The target was a cupin from Rhizobiaceae: MLDADRPTSLRSETLLQSGTSWDGTVCKSYPDGMPEMSLLKITVPANTELPWHDHQMPCAAYVLEGEITIEKQTGEKKMFGKGQGFLEVVETVHRGVTGAMPVELIVFYAGVKDMSLLRARTIEAEAGLR

The starting design was a 69-residue minibinder: MEKFSLVLIASNDKGAMIDIVNDITSKKEYEKALKKYEKKFKKQGYTHVLAQLHRKDGTVVDKRFINLQ

Co-folded model of the target and the binder:
Amino acid sequence: MLDADRPTSLRSETLLQSGTSWDGTVCKSYPDGMPEMSLLKITVPANTELPWHDHQMPCAAYVLEGEITIEKQTGEKKMFGKGQGFLEVVETVHRGVTGAMPVELIVFYAGVKDMSLLRARTIEAEAGLR
Amino acid sequence: MEKFSLVLIASNDKGAMIDIVNDITSKKEYEKALKKYEKKFKKQGYTHVLAQLHRKDGTVVDKRFINLQ
């Protein structure tokens, strides 16, 4: 049986093309240094609030399944669901939050050697250490 | 006194989980946190942990790849 579904030409779909993070802030530059790129598949369980953190590099994310809300400590937030790509905030404290559904993400970090993928941040005086 | 943060990325063949421990001020506190989270992540079904200890400016001062199997 012939494979009638084989594509006859190159296809592409832009999932993300942006110099502006999801909150409207213009990303200024990539960090200086020897490149060390990271590509993670991240699963966040349902009903989870991830720790507050920031990134010193641009991060591009794509939601494979489920949904996640990204929120800043200012209260500004945005939800992303299956099939959406977004550019994460840079040097801005934020966290991911899931509701009733878990999420699967692919996240690309445009980092440099010896730079942590994220920095733990506490802007508010929270009760106790984590 | 200088405070460090420990970033922990746990993984298995299904995905990853990230956790952070703030305000580490000694090697003893660092090792204690590692042991605590190795137990936690193993119980949750993860097989590997990448641990990064970093300064407030983001500089990584220690990096470990831990097999939980």

The site comprised a target strand, L40 to V44, and nearby loops, including those bearing P45 to Q56 and D114 to T122. It offered a mixture of hydrophobic side chains, polar side chains and backbone groups. All structures and binding effects described here, however believable, were computed rather than measured.

Each variant was made from the best design up to that point, called the template, and compared with it. Mutations were always in the binder. The starting design could not be placed reliably on the target, so its contacts were unknown.

## Variant 1

The mutations were M to S at position 17 in strand 2, H to E at position 54 in strand 3, and K to E at position 56 in a loop. Modeling suggested that the binder lost affinity. It had become more acidic, but no reliable complex emerged to show whether charge mattered.

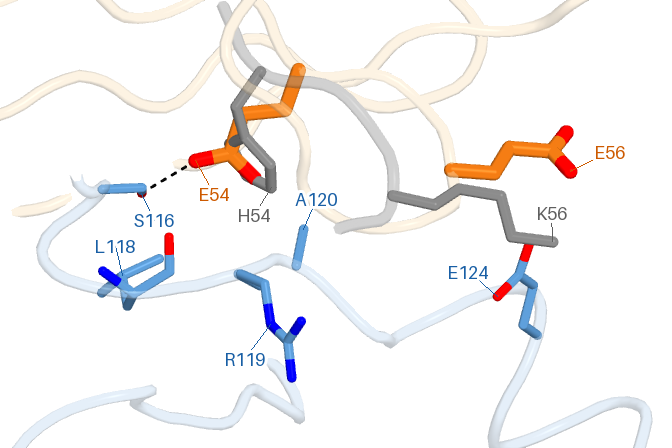
H to E at position 54 and K to E at position 56, with old side chains gray, new ones orange, and target S116, L118, R119, A120 and E124 blue. Dashes in these pictures mark polar contacts in a single prediction; the discussion ignores those that don't recur across predictions.

## Variant 2

Strand 4 received K to L at position 63, exchanging a charge for a hydrophobic group. In silico, affinity declined relative to the template. The binder's placement remained uncertain, as did the cause.

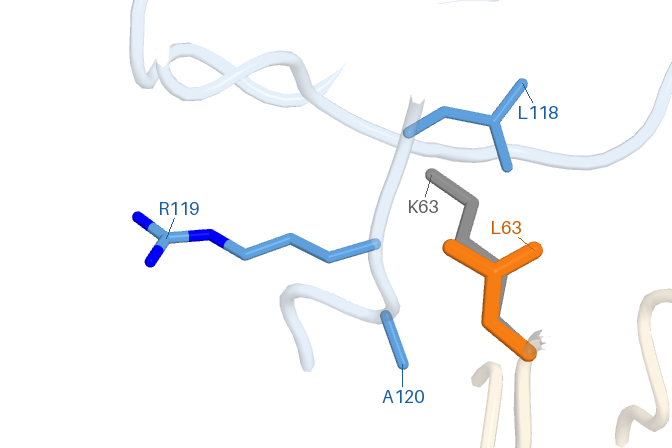
K to L at position 63 with target L118, R119 and A120, the old binder superimposed on the new pose.

## Variant 3

This variant combined I to M at position 9, in strand 1, with K to D at position 56. The binder was predicted to hold the target less firmly. Again there was no dependable interface to interpret.

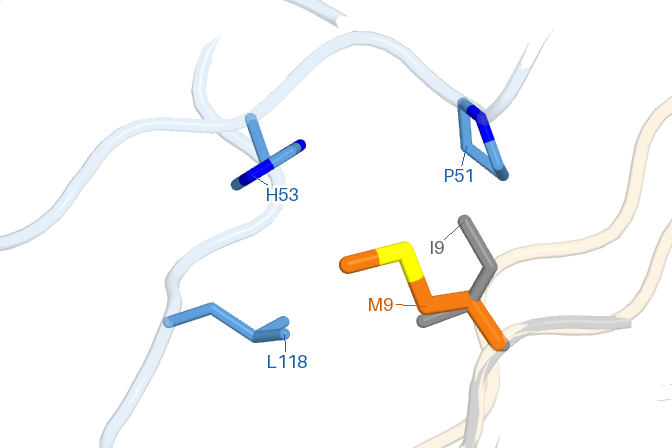
I to M at position 9 with target P51, H53 and L118, the old binder superimposed on the new pose.

## Variant 4

The mutations were A to S at position 16 in strand 2, N to T at position 22 in a loop, and H to E at position 54. Following these changes, the binder was expected to bind less tightly. No defined contacts explained this, and the starting design remained the template.

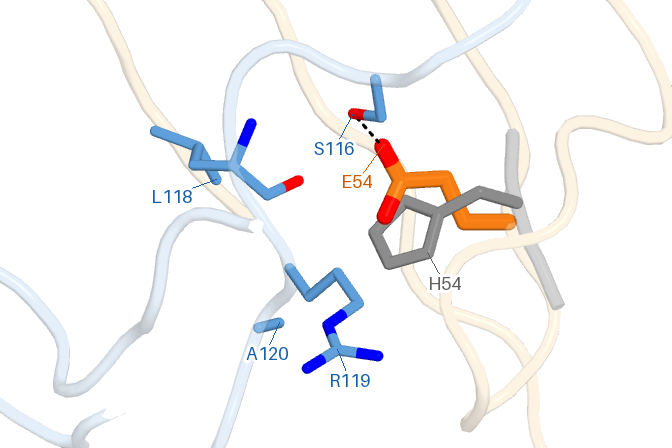
H to E at position 54 with target S116, L118, R119 and A120.

## Variant 5

K to G at position 14, in a loop, accompanied I to L at position 20, in strand 2. Predicted engagement of the target intensified, and a well-defined complex appeared. The G14 backbone hydrogen-bonded to target T43, while L20 lay against target P51 and A120. Glycine may have let the loop turn more easily, and leucine's shape may have suited this nonpolar patch. Their effects could not be separated, and both entered the template.

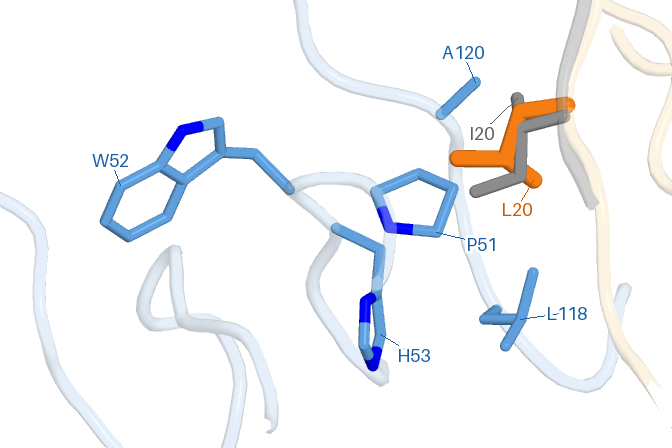
I to L at position 20 with target P51, W52, H53, L118 and A120.

## Variant 6

The mutations were S to Y at position 5, in strand 1, and K to D at position 56. S5 had grazed target A120, and the K56 backbone had hydrogen-bonded to target R121. Binding was expected to decrease sharply, and the complex became uncertain. Tyrosine may have lacked room in this template, or aspartate may have disturbed the loop.

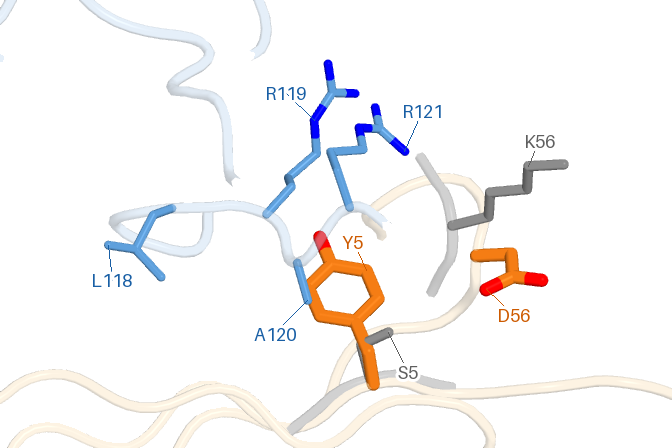
S to Y at position 5 and K to D at position 56, overlaid on the earlier pose, with target L118 to R121.

## Variant 7

Two loop residues became aromatic: G to W at position 14 and D to Y at position 57. Backbone hydrogen bonds had joined G14 to target T43, and D57 to target Q56 and R119. Modeling indicated a loss of affinity, with no trustworthy placement. Glycine and aspartate both suit tight turns, so the bulky replacements perhaps bent the backbone away from its partners.

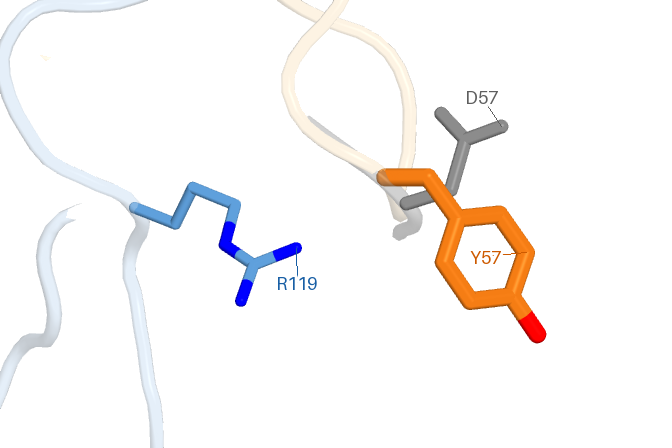
D to Y at position 57 with target R119.

## Variant 8

Strand 2 received G to Q at position 15 and I to W at position 18. G15 had brushed target K41 and T43, and I18 had rested on target L118. Computed affinity fell below the template's, and the interface was no longer defined. Either larger side chain could have crowded the strand's approach to the target.

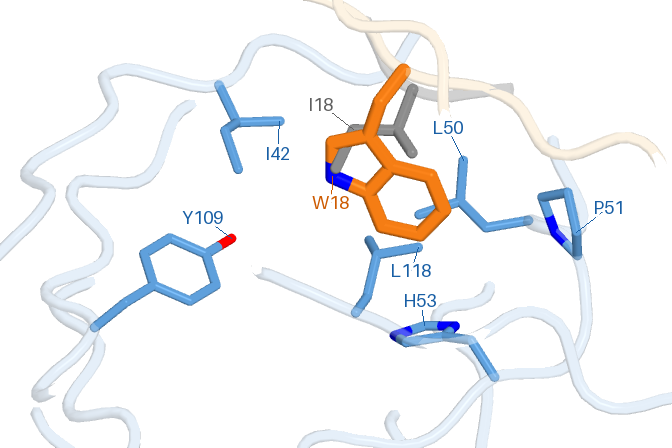
I to W at position 18 with target I42, L50, P51, H53, Y109 and L118.

## Variant 9

The sole mutation was H to Q at position 54. Histidine had contacted target S116 and R119 and hydrogen-bonded to the backbone of target A120. With glutamine, the modeled binder held the target less firmly and had no settled orientation. Although glutamine can form similar hydrogen bonds, its flexible chain probably substituted poorly for a flat ring.

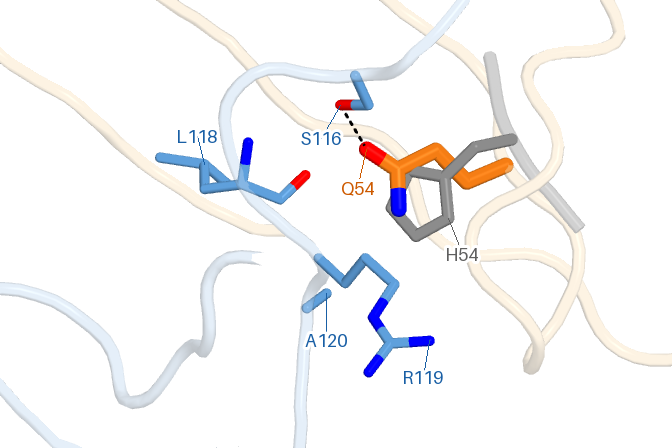
H to Q at position 54 with target S116, L118, R119 and A120.

## Variant 10

D to L at position 57 was paired with K to M at position 63. The D57 backbone had bonded to target Q56 and R119, and K63 had formed a salt bridge with target E36. The binder was predicted to bind much less tightly and could not be positioned reliably. Methionine could not supply the salt bridge, and leucine may have reshaped the loop; either might account for the loss.

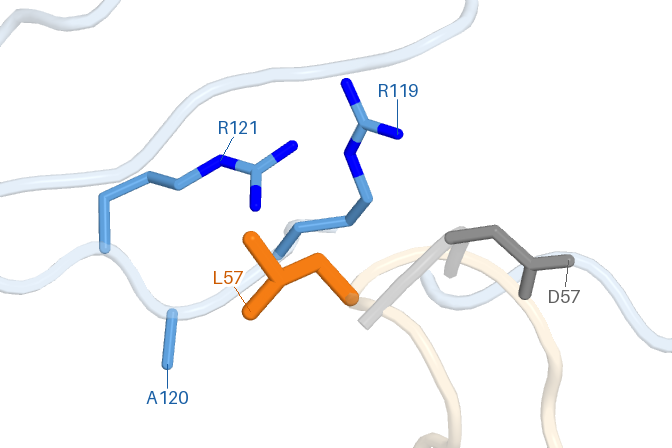
D to L at position 57, overlaid on the earlier pose, with target R119, A120 and R121.

## Variant 11

H to E at position 54 now came alone, replacing the ring that met target S116, R119 and A120. Computed engagement waned greatly, leaving no clear binding mode. The nearby positive charge of target R119 evidently did not compensate. As with glutamine, lost ring packing was a likely cause, perhaps compounded by partial burial of a carboxylate.

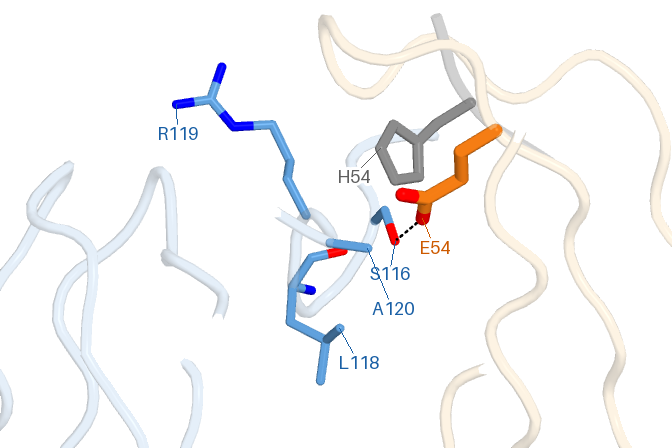
H to E at position 54 with target S116, L118, R119 and A120.

## Variant 12

The mutations were M to F at position 17, E to D at position 29 in helix 1, and T to F at position 59 in a loop. M17 had lain against target P45 and L50, E29 had no persistent partner, and T59 had just reached target D114. Binding was expected to increase, and all three were carried forward.

F17 kept methionine's partners, and F59 made fuller contact with target D114. Binder L20 gained target L118, although binder Q52 lost hydrogen bonds to target S116 and L117, and binder D57 lost its bond to target R119. Broader aromatic packing plausibly outweighed these losses, but no mutation was tested alone.

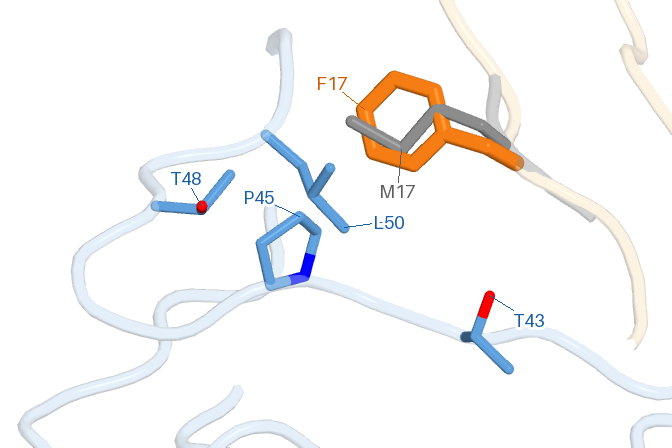
M to F at position 17 with target T43, P45, T48 and L50.

## Variant 13

I to P at position 18 replaced a strand residue that had nestled against target I42 and L118. Modeling suggested that the binder gained affinity, and proline joined the template.

P18 only skimmed target I42, L50, P51 and L118, but the hydrogen bonds that binder Q52 and D57 had lost in variant 12 returned. Meanwhile, binder L20 lost contact with target H53 and L118, and binder K56 lost its bond to target R121. Proline often disrupts strands; here its compact, rigid ring may have helped indirectly by reseating the binder.

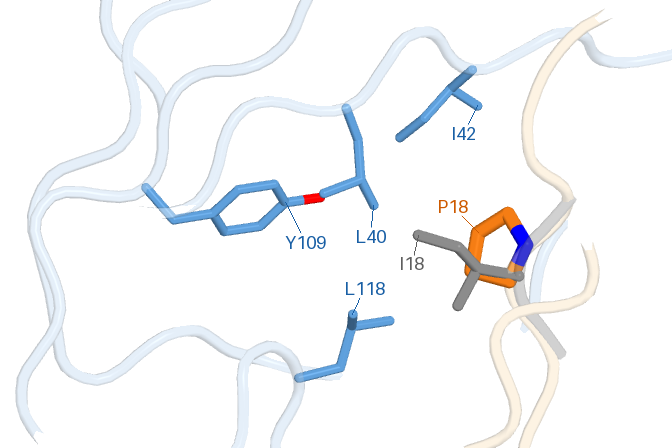
I to P at position 18 with target L40, I42, Y109 and L118.

## Variant 14

Strand 1 received S to A at position 5 and V to W at position 7. S5 had lightly touched target A120, and V7 had pressed against target L118. In silico, affinity declined steeply, and no reliable complex remained. Tryptophan was probably too large for valine's space, although alanine could also have contributed.

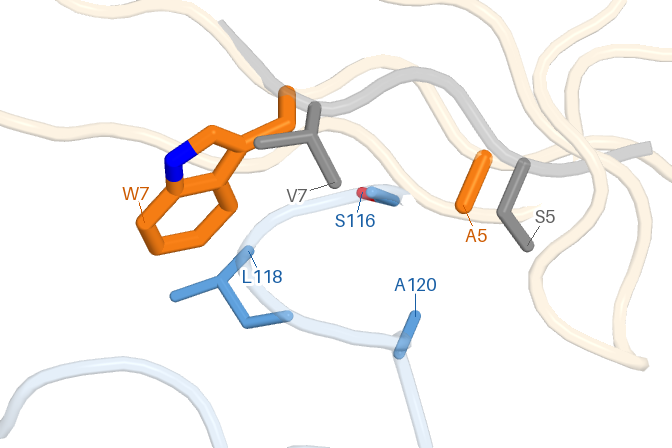
V to W at position 7 and S to A at position 5 with target S116, L118 and A120.

## Variant 15

The mutations were N to K at position 22, Q to F at position 52 in strand 3, and F to T at position 59. N22 had grazed target A120 to T122, Q52 had hydrogen-bonded to target S116 and the L117 backbone, and F59 had leaned on target D114. The binder was predicted to hold the target far less firmly, and its placement became doubtful. Phenylalanine could not make glutamine's hydrogen bonds, which offered one explanation among several.

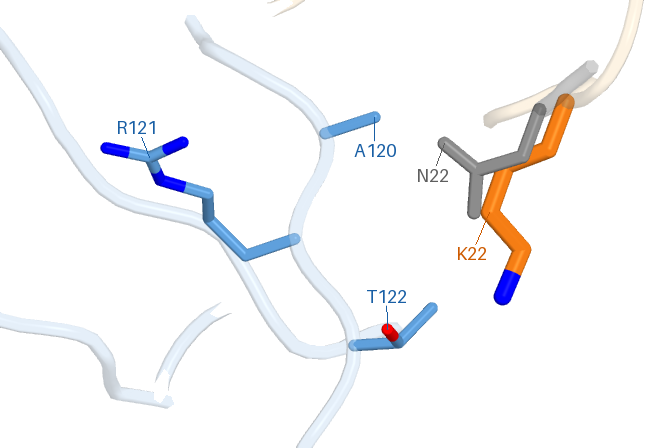
N to K at position 22 with target A120, R121 and T122.

## Variant 16

Q to F at position 52 accompanied H to E at position 54. Q52 had bonded to target S116 and L117, while H54 had met target S116, R119 and A120. The binder was expected to bind far less tightly, with no dependable interface. Removing both side chains probably left this target loop poorly matched.

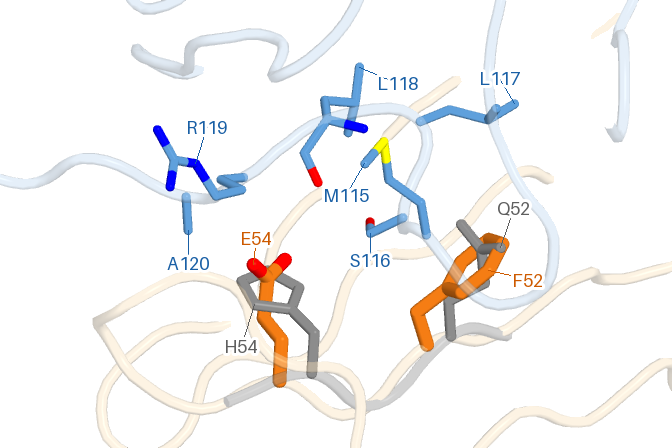
H to E at position 54 and Q to F at position 52 with target M115 to A120.

## Variant 17

This variant combined S to Y at position 5 with H to A at position 54. S5 had scarcely reached target A120, whereas H54 had lain against target S116, R119 and A120 and bonded to the A120 backbone. Predicted engagement intensified greatly, and both mutations entered the template.

Y5 covered those same target residues and hydrogen-bonded to target S116 and the L118 backbone, while A54 only brushed S116. Binder P18 settled against target I42, although the bonds from binder Q52 to target S116 and binder D57 to target R119 disappeared. Tyrosine apparently took over histidine's role, with alanine making room. This would explain why tyrosine fared poorly alongside H54 in variant 6, though that variant also altered position 56.

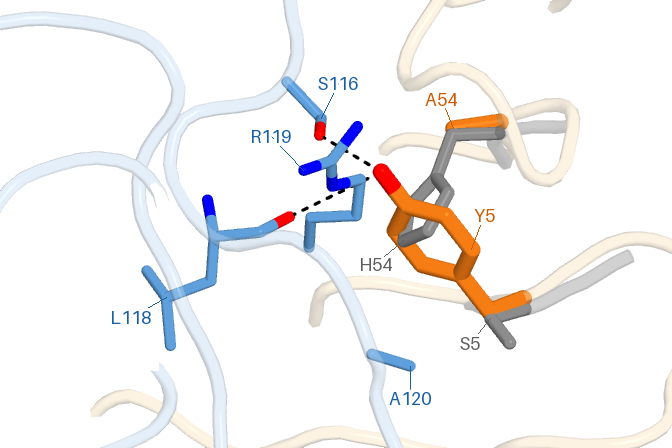
S to Y at position 5 and H to A at position 54 with target S116, L118, R119 and A120.

## Variant 18

The mutations were Y to P at position 5 and L to M at position 20. Y5 had engaged target S116 and L118 to A120, and L20 had contacted target P51, H53, L118 and A120. Binding was expected to decrease substantially. M20 kept leucine's partners, but P5 merely grazed target A120, and binder Q52 lost its bond to target L117. The missing tyrosine was therefore the likelier cause.

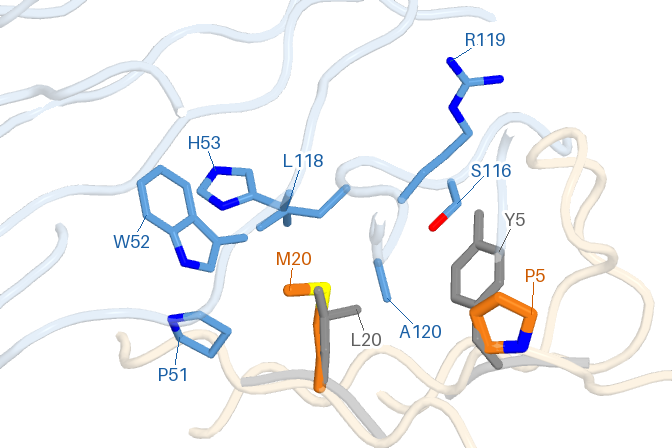
L to M at position 20 and Y to P at position 5 with target P51 to H53, S116 and L118 to A120.

## Variant 19

The mutations were A to S at position 16, N to R at position 22, and F to T at position 59. A16 had paired backbone to backbone with target K41 and T43, N22 had skimmed target A120 and T122, and F59 had rested on target D114. Modeling suggested that the binder lost affinity, and the template was kept.

S16 preserved the pairing and added a bond to the target K41 backbone. R22 bonded to the backbones of target W52 and R121 and lay against A120, while binder Y5 gained packing with target L118. However, T59 hardly reached target D114, binder V60 lost target M115, and binder Q52 lost its bond to target L117. The loosening along this loop may have outweighed the new hydrogen bonds, which must compete with water.

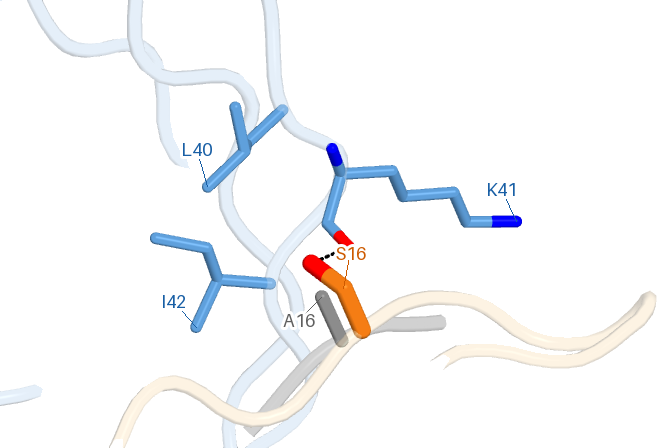
A to S at position 16 with target L40, K41 and I42.

## The design and its interface

Variant 17 was the best design, predicted to bind far better than the start: MEKFYLVLIASNDGGAFPDLVNDITSKKDYEKALKKYEKKFKKQGYTHVLAQLARKDGFVVDKRFINLQ

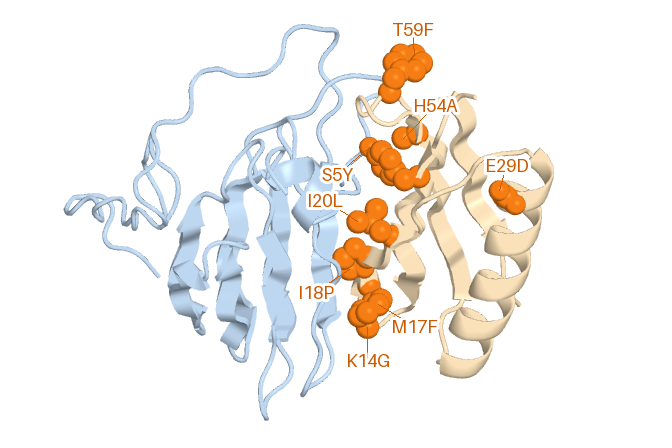
The whole final complex, with the target pale blue, the binder pale orange, and side chains that differ from the start as orange spheres.

The predictions favored an aromatic ring against the target loop from S116 to A120, best supplied by tyrosine at binder position 5 together with a small alanine at position 54. They also favored modest hydrophobic side chains, binder V7, P18 and L20, around target L118. Binder I9 on target L40, and F17 on target P45, T48 and L50, extended this packing.

Backbone hydrogen bonds carried much of the remaining interface. Binder G14 and A16 engaged the target strand at K41 and T43, while binder D57, G58 and V60 bonded to target Q56, S116 and D114, respectively. The preferred design kept turn-friendly residues at positions 14 and 57, a hydrogen-bonding glutamine at 52 for the target L117 backbone, and phenylalanine at 59 against target D114.

The predictions disfavored glutamine or glutamate in place of histidine at binder position 54. With less certainty, because the mutations came in combinations, they also disfavored tryptophan at 7, 14 or 18, proline at 5, phenylalanine at 52, acidic residues at 56, bulky residues at 57, and hydrophobic replacements for lysine at 63.